Tuning a nanobody against a Moorena DUF4168 protein

The starting design is a 124-residue nanobody docked on a DUF4168 domain-containing protein from an unclassified Moorena.

Target sequence: MVGCSSSPDPDPTAAIPTVASSEVKSQELKNYAKAVLAIDQNRQGVYEDIQELTKDKDKIVPEINCTQVKTIAALRRNIRDLAVNYCNRSKTIAESHDLTISRFNSITVSAQSDQKLQRRIHNELVRLQQN

Starting nanobody: QVQLVESGGSLVQPGGSLRLSCAASGRTFIIYAMGWFRQAPGKEREFVAAIRWISGRTNYADSAKGRFTLSRDNTKNTVYLQMNSLKPDDTAVYYCAAEDWFKGLGSLPSYDYWGQGTQVTVSS

In silico complex, binder last:
Amino acid sequence: MVGCSSSPDPDPTAAIPTVASSEVKSQELKNYAKAVLAIDQNRQGVYEDIQELTKDKDKIVPEINCTQVKTIAALRRNIRDLAVNYCNRSKTIAESHDLTISRFNSITVSAQSDQKLQRRIHNELVRLQQN
Amino acid sequence: QVQLVESGGSLVQPGGSLRLSCAASGRTFIIYAMGWFRQAPGKEREFVAAIRWISGRTNYADSAKGRFTLSRDNTKNTVYLQMNSLKPDDTAVYYCAAEDWFKGLGSLPSYDYWGQGTQVTVSS
């Protein structure tokens, strides 16, 4: 398990299973990339909201990883509320693209260390943004 | 895996202009965003501006809006920070930073790669 954040909701004690690049088929890869882009549309706004809340203290938005509950639990309450809302919306978006949150997280975690999968995802992201 | 090299820092007079550059090399296909941070003596590092690598969408700190413009050259994997109407309060070491697409997709931005910094001094 990469950077064990425990998994969030369904079983915080279970490691997130990894998947090989070959186990992510073409249509699933496309759905994943679409979900990532849809989630990304919200990231900048949430980032800016949190940046405003940190303006006079840290000036740097803290690391927030939706699969690592401890990164969320350690936040100040007002920042934590924004992070929780963002993570919940991201879950809903992933599910709307025919991915379970478990499968979305498995692909995400695997991509952090699988360069072949990274390149495949990157190529889809580029292709989708050219439309 | 990604290396960032800043250049262009110098001494300028108040009201002057300066252009910073940051060149990225290595596994640059992983870059989601590139940005600039700055740190003045005795102060904490603060965000200045960032650009989304593929879309070109930018965002700026309040202190930079209207005076600084961030742009990119995709052919050279380089971002530029054009700084106009410089004030003594802009004196700082300016750092280039980059965010990796694959650091927790679905997570908020986190800047994992940093340059060495370039000094900007605004002084009469």

Numbering runs sequentially along each chain, without an antibody scheme. Mutations are always in the nanobody, and target residues are labelled as such. Every structure here, and every gain, loss or tie, is a computed estimate rather than a measurement.

CDR3 lies across the target's helices, with W101, F102 and L105 on largely hydrophobic surface and E99 forming a salt bridge to target R43. CDR1 meets target D40 and the helix around target Q118, while CDR2 reaches target Q44 and Q129. The framework and CDR3's L108 hold the target loop running from D56 to C66.

1. Q: Is F29D/S55G a predicted upgrade over the starting design? A: No, it's a sideways move. In CDR1, F29 rests against target Q118, R119 and H122, whereas aspartate only grazes Q118 and H122. CDR2 position 55 skims target Q129 as either serine or glycine. The aromatic packing seems dispensable, but the starting design stays.

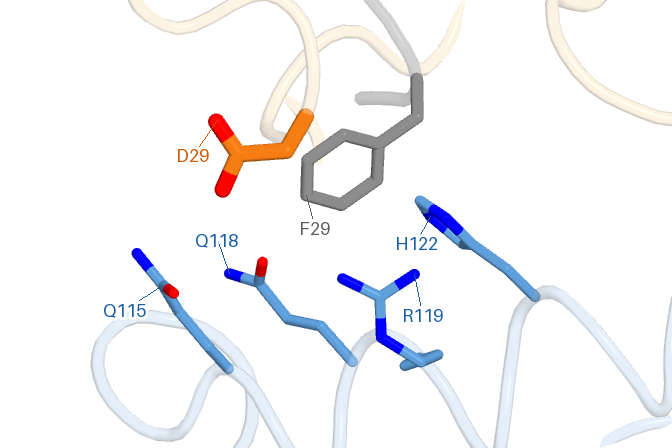
F29D beside target Q115, Q118, R119 and H122, with the old side chain gray, the new one orange and target residues blue. Only one of the repeated predictions is pictured each time, with dashes for its possible hydrogen bonds; the text counts only contacts that most of the models share.

2. Q: Suppose F29D/M34I/W101L goes in. What happens to binding? A: Predicted binding increases. D29 keeps only its backbone hydrogen bond to target H122, and CDR1 position 34 has no lasting target contact before or after. L101 holds target L125 but gives up the tryptophan's contact with V36. Elsewhere, S55 hydrogen-bonds to target Q129, and G106 pairs backbones with target C66. Smaller side chains may let the loops settle better, though no single mutation can take credit. All three carry forward.

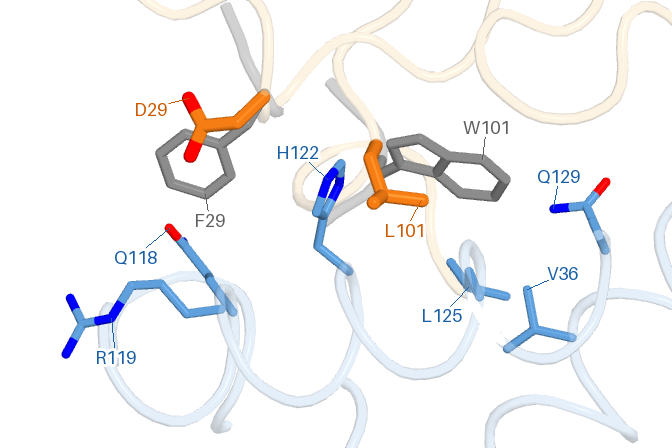
F29D and W101L with target V36, Q118, R119, H122, L125 and Q129.

3. Q: In short, what does R27Y/S55N/S107M do to binding? A: Reduced binding is predicted. CDR1's Y27 leans on target Q115, which arginine only brushed. N55 loses serine's hydrogen bonds to target Q129. In CDR3, M107 adds contacts with target I64 and Y86 but drops the hydrogen bond to N65. The extra packing may not repay the lost polar bonds, and the mutant is set aside.

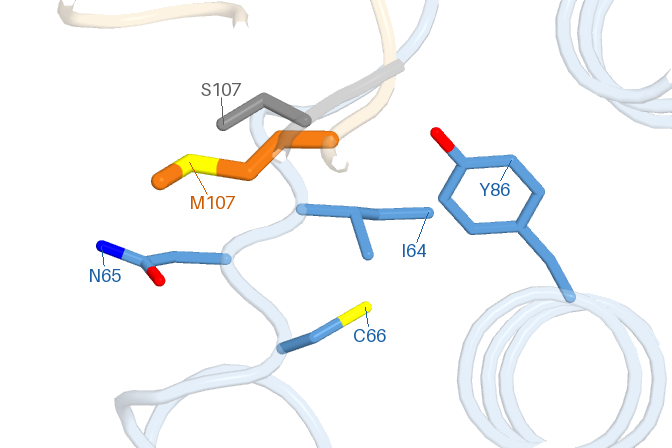
S107M with target I64, N65, C66 and Y86.

4. Q: Is Y32G/K103I favourable or unfavourable for binding? A: Favourable, by prediction. Glycine removes the CDR1 tyrosine's hydrogen bond and packing with target D40. In CDR3, lysine had no stable contact, while I103 sits against target Q112. The pose shifts: D29 gains a salt bridge to target R119, and L101 leaves target L125. Either the new seating or the isoleucine's packing could explain the gain. Both mutations join the best design so far.

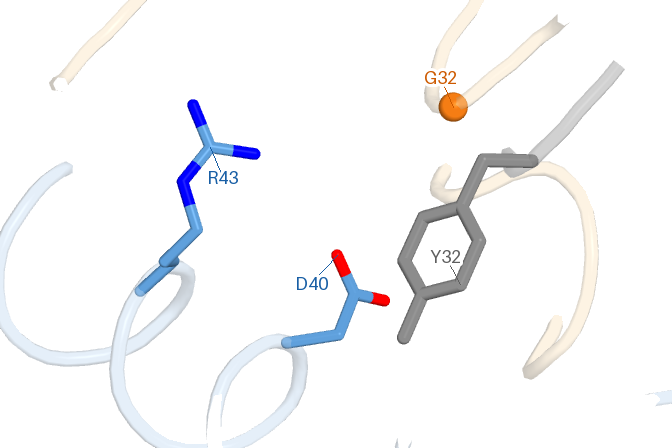
Y32G near target D40 and R43.

5. Q: Is binding gained or reduced with F102L? A: Reduced, in the model. This CDR3 phenylalanine nestles among target A111, Q112, Q118 and I121. Leucine keeps I121 and the backbone hydrogen bond to Q112, and reaches target V36, but loses the other packing. D29's salt bridge also goes. Hydrophobicity alone seems insufficient here, perhaps because a flat ring fits the site better. F102 stays.

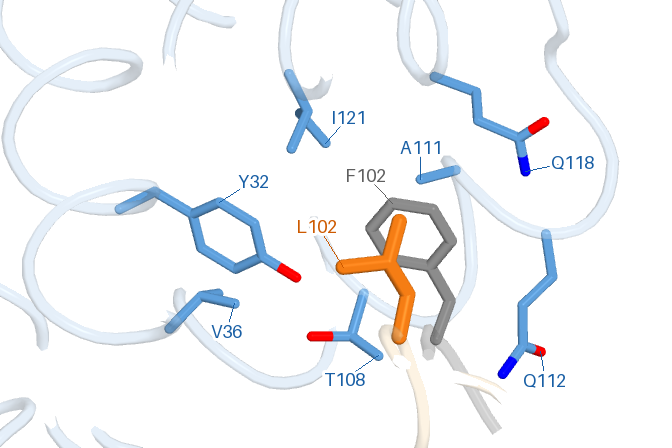
F102L among target Y32, V36, T108, A111, Q112, Q118 and I121.

6. Q: What happens to affinity when P109F is introduced? A: Predicted affinity rises. Proline at this CDR3 position touches target Y47. Phenylalanine keeps that contact and extends to target I50, V61 and I64, a hydrophobic patch where helix meets loop. Covering it plausibly helps, although contacts elsewhere rearrange too, with L105 leaving target T108. P109F is kept.

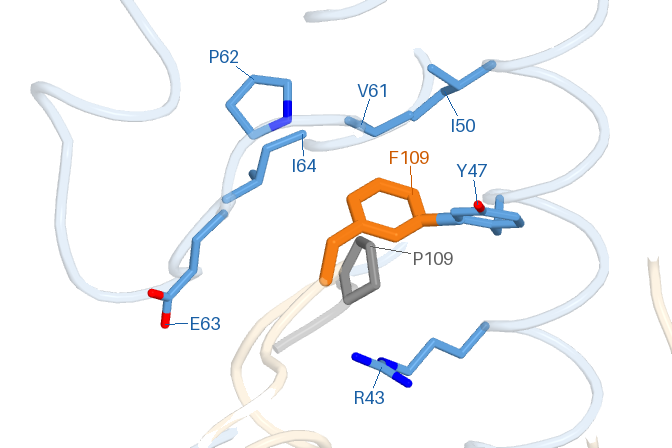
P109F with target R43, Y47, I50, V61, P62, E63 and I64.

7. Q: Is I103L a predicted upgrade over the best design so far? A: No, it's a sideways move. Both isomers lie against target Q112, although neighbouring F102 loses its backbone hydrogen bond to that residue. The contact appears indifferent to where the side chain branches. I103 remains.

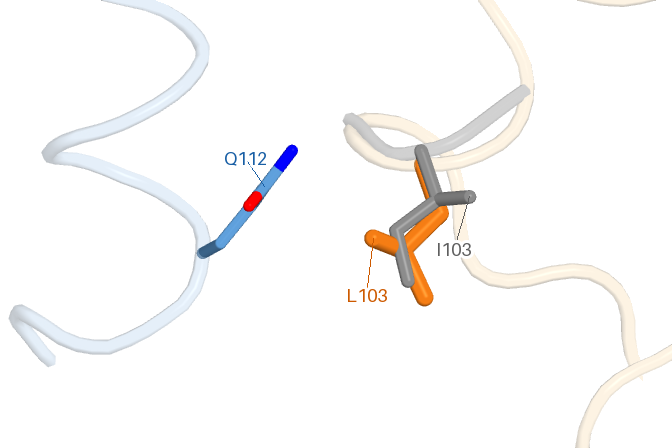
I103L next to target Q112.

8. Q: Say we introduce G106L/F109P. What happens to binding? A: Predicted binding stays put. CDR3's L106 preserves the backbone pairing with target C66 and adds packing on target N105 and T108. The restored proline touches target R43 and Y47 but abandons I50, V61 and I64. Gains might offset losses, or the ring at 109 may matter less in this setting. Neither mutation is kept.

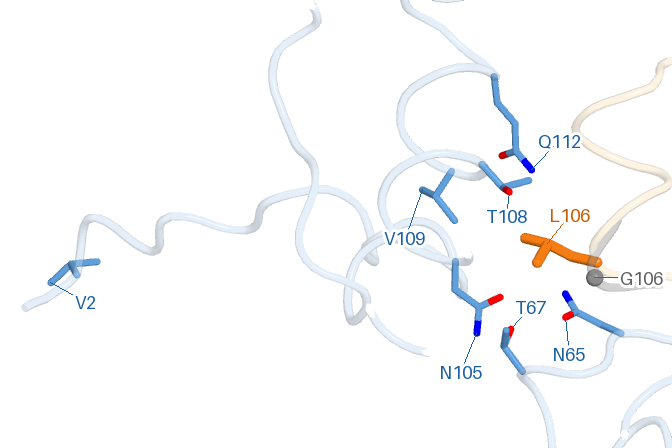
G106L with target V2, N65, T67, N105, T108, V109 and Q112.

9. Q: How would you sum up the effect of G106L alone? A: Essentially unaltered binding is predicted. Leucine again keeps the bond to target C66 and reaches T108, but the pose moves and framework residues F37 and R45 lose target I60. Since leucine brings no net gain alone, simple compensation is a doubtful explanation for the previous tie, and the benefit of F109 probably depends on context. G106 stays.

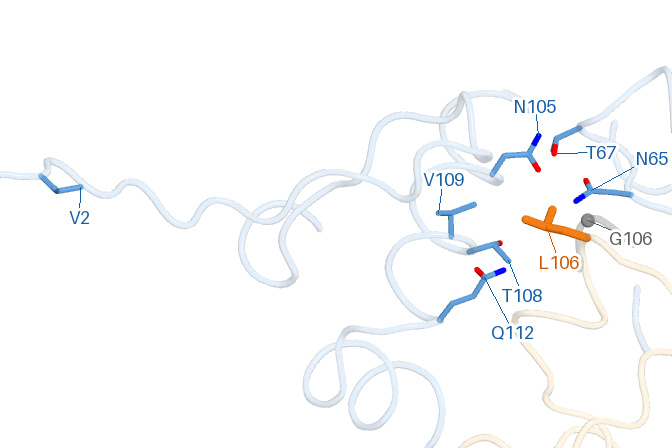
G106L as a single mutation, with target V2, N65, T67, N105, T108, V109 and Q112.

10. Q: Is I30S/R57S/G106L favourable or unfavourable? A: Neither; the prediction looks neutral. CDR1 position 30 touches target Q118 as either isoleucine or serine. In CDR2, S57 forfeits arginine's salt bridge to target E48 and its packing on Q44. L106 once more meets target T108. The salt bridge appears expendable, as charge pairs exposed to water often are. Nothing carries forward.

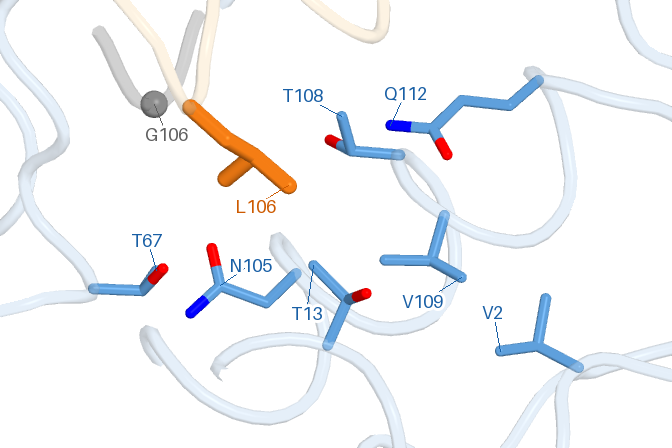
G106L with target V2, T13, T67, N105, T108, V109 and Q112.

11. Q: Is binding gained or reduced with S55G? A: Neither; predicted binding is about the same. In the current pose, serine makes only glancing contact with target Q129, and so does glycine. Removing the hydroxyl therefore seems to cost little. S55 is retained.

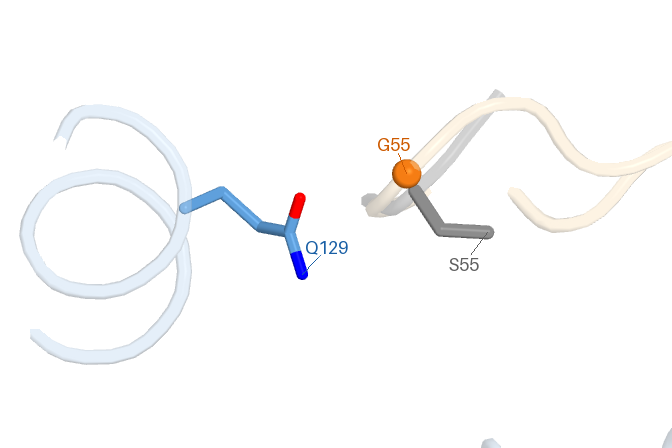
S55G near target Q129.

12. Q: What happens to affinity with R27N/R57N/F109Y? A: Predicted affinity holds steady. N27 trades arginine's contacts with target S113 and Q115 for a hydrogen bond to Q118. N57 lets go of target Q44 and E48. Y109 keeps target V61 and picks up I60, while leaving Y47, I50 and I64. The tie despite those losses suggests these positions have some latitude. The best design so far stands.

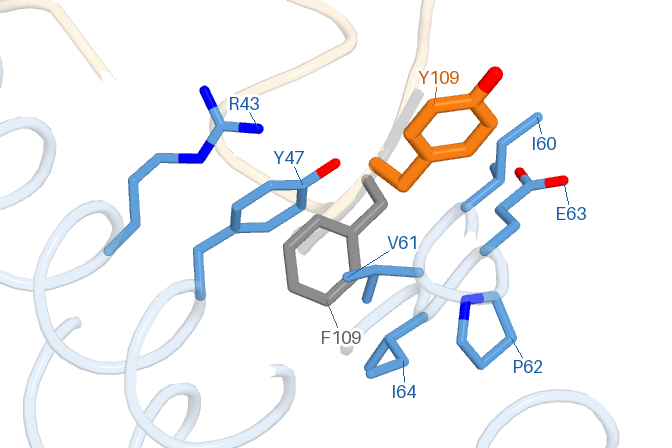
F109Y with target R43, Y47, I60, V61, P62, E63 and I64.

13. Q: Is D29E/F102W a predicted upgrade? A: No, it's a downgrade. The longer E29 still touches target H122 but loses Q118 and the salt bridge to R119. W102 spreads further than phenylalanine, reaching target Y32, yet its backbone hydrogen bond to Q112 disappears, as does I103's packing there. The larger ring may push CDR3 out of place, though either mutation could be responsible. Both are dropped.

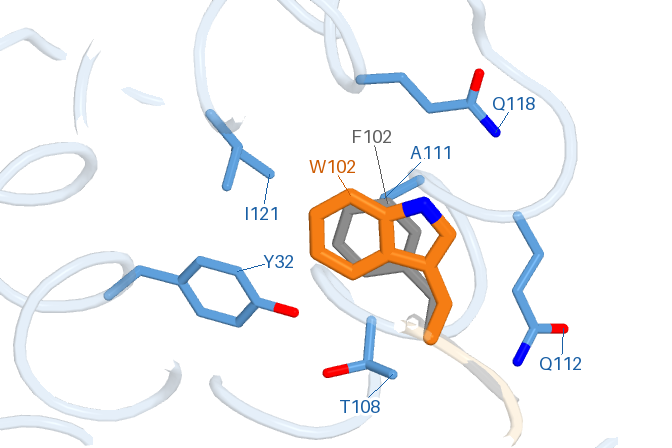
F102W among target Y32, T108, A111, Q112, Q118 and I121.

14. Q: Suppose we make R27K/F102E. What happens to binding? A: Predicted binding decreases sharply. R27 had engaged target S113 and Q115, and F102 had sat on target A111 and I121. The mutant yields no reliable docking, so its contacts cannot be read. Lysine preserves the charge at 27, whereas glutamate brings a charge to a hydrophobic site, making F102E the likelier but unproven cause. Neither is adopted.

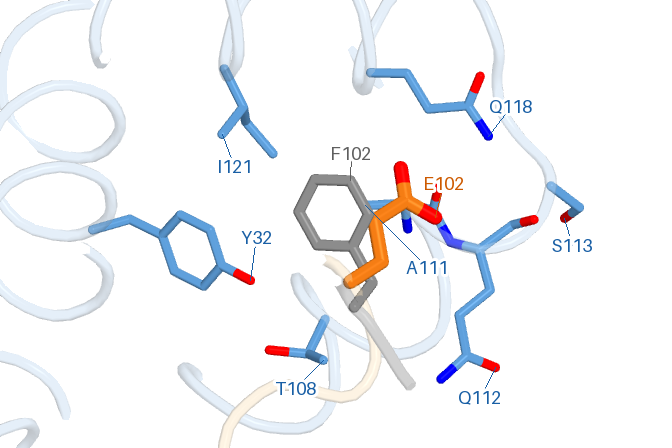
F102E laid onto the earlier design's pose, with target Y32, T108, A111, Q112, S113, Q118 and I121.

15. Q: In short, what is the binding consequence of I30S/R52W? A: Enhanced binding is predicted. S30 loosens the contact with target Q118. In CDR2, R52 forms a salt bridge with target D40 but also sits near positively charged R43. Tryptophan gives up the bridge, removes that repulsion and lies against target R43, Q44 and Y47. Nearby, S55 and N59 gain hydrogen bonds to target Q44 and E48, respectively. The ring is a plausible source of the gain, but it is never tested alone. Both mutations carry forward.

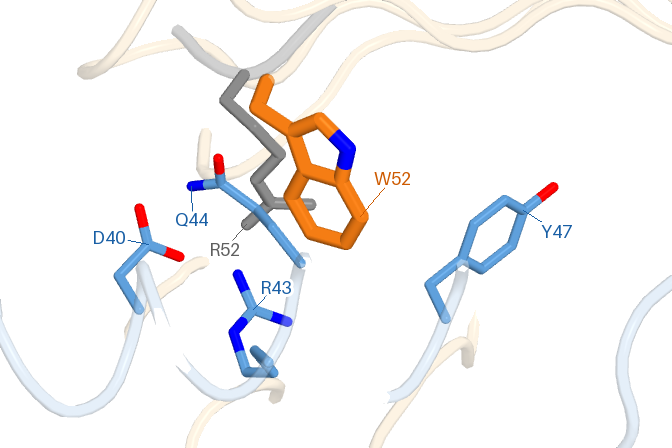
R52W with target D40, R43, Q44 and Y47.

16. Q: Is F102N favourable or unfavourable for binding? A: Strongly unfavourable, by prediction. Phenylalanine's packing on target A111, Q112, Q118 and I121 gives way to faint contact with T108 and Q112, and the backbone hydrogen bond goes too. A small polar side chain presumably leaves the site unfilled. With leucine also falling short, phenylalanine's size and shape both seem to matter. F102 stays.

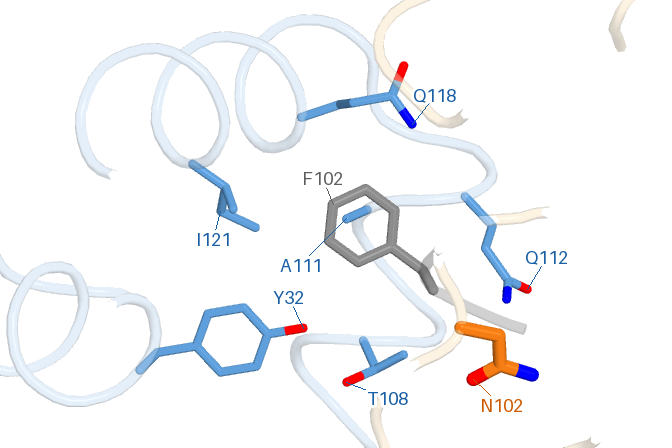
F102N among target Y32, T108, A111, Q112, Q118 and I121.

The best design overall is mutant 15, which carries F29D/I30S/Y32G/M34I/R52W/W101L/P109F/K103I. It is predicted to bind far better than the starting design, with a confidently modelled interface.

Final nanobody: QVQLVESGGSLVQPGGSLRLSCAASGRTDSIGAIGWFRQAPGKEREFVAAIWWISGRTNYADSAKGRFTLSRDNTKNTVYLQMNSLKPDDTAVYYCAAEDLFIGLGSLFSYDYWGQGTQVTVSS

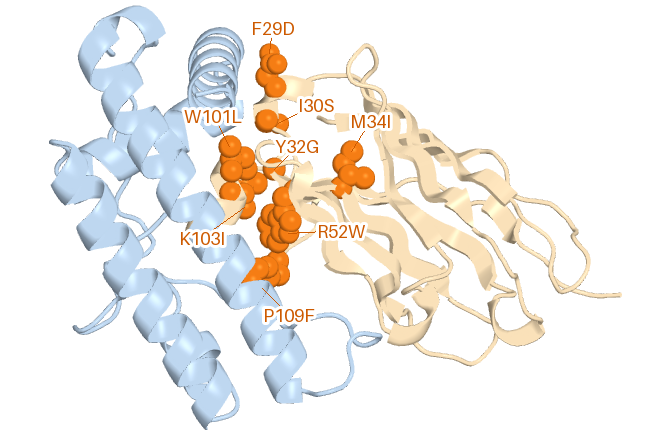
The final complex, with the target pale blue, the nanobody pale orange and side chains that differ from the start as orange spheres.

What does this target want? Above all, the predictions favour phenylalanine at nanobody position 102, against target A111, Q112, Q118 and I121. Every mutant replacing it fares worse, especially those with a charged or small polar residue there.

They also favour hydrophobic support along CDR3: leucines at 101 and 105 on target V36, isoleucine or leucine at 103 on target Q112, and an aromatic ring at 109 near target V61, though its benefit varies with context. G106 and L108 pair backbones with target C66 and I64, and E99 keeps its salt bridge to target R43.

Beyond CDR3, the best-ranked combination has tryptophan at 52 over target R43, Q44 and Y47, aspartate at 29 beside target R119, and glycine at 32, each adopted alongside other changes. Positions 27 and 57 look more flexible. The predictions argue against replacing F102, and against expecting extra bulk, such as leucine at 106, to pay off merely because it touches more of the target.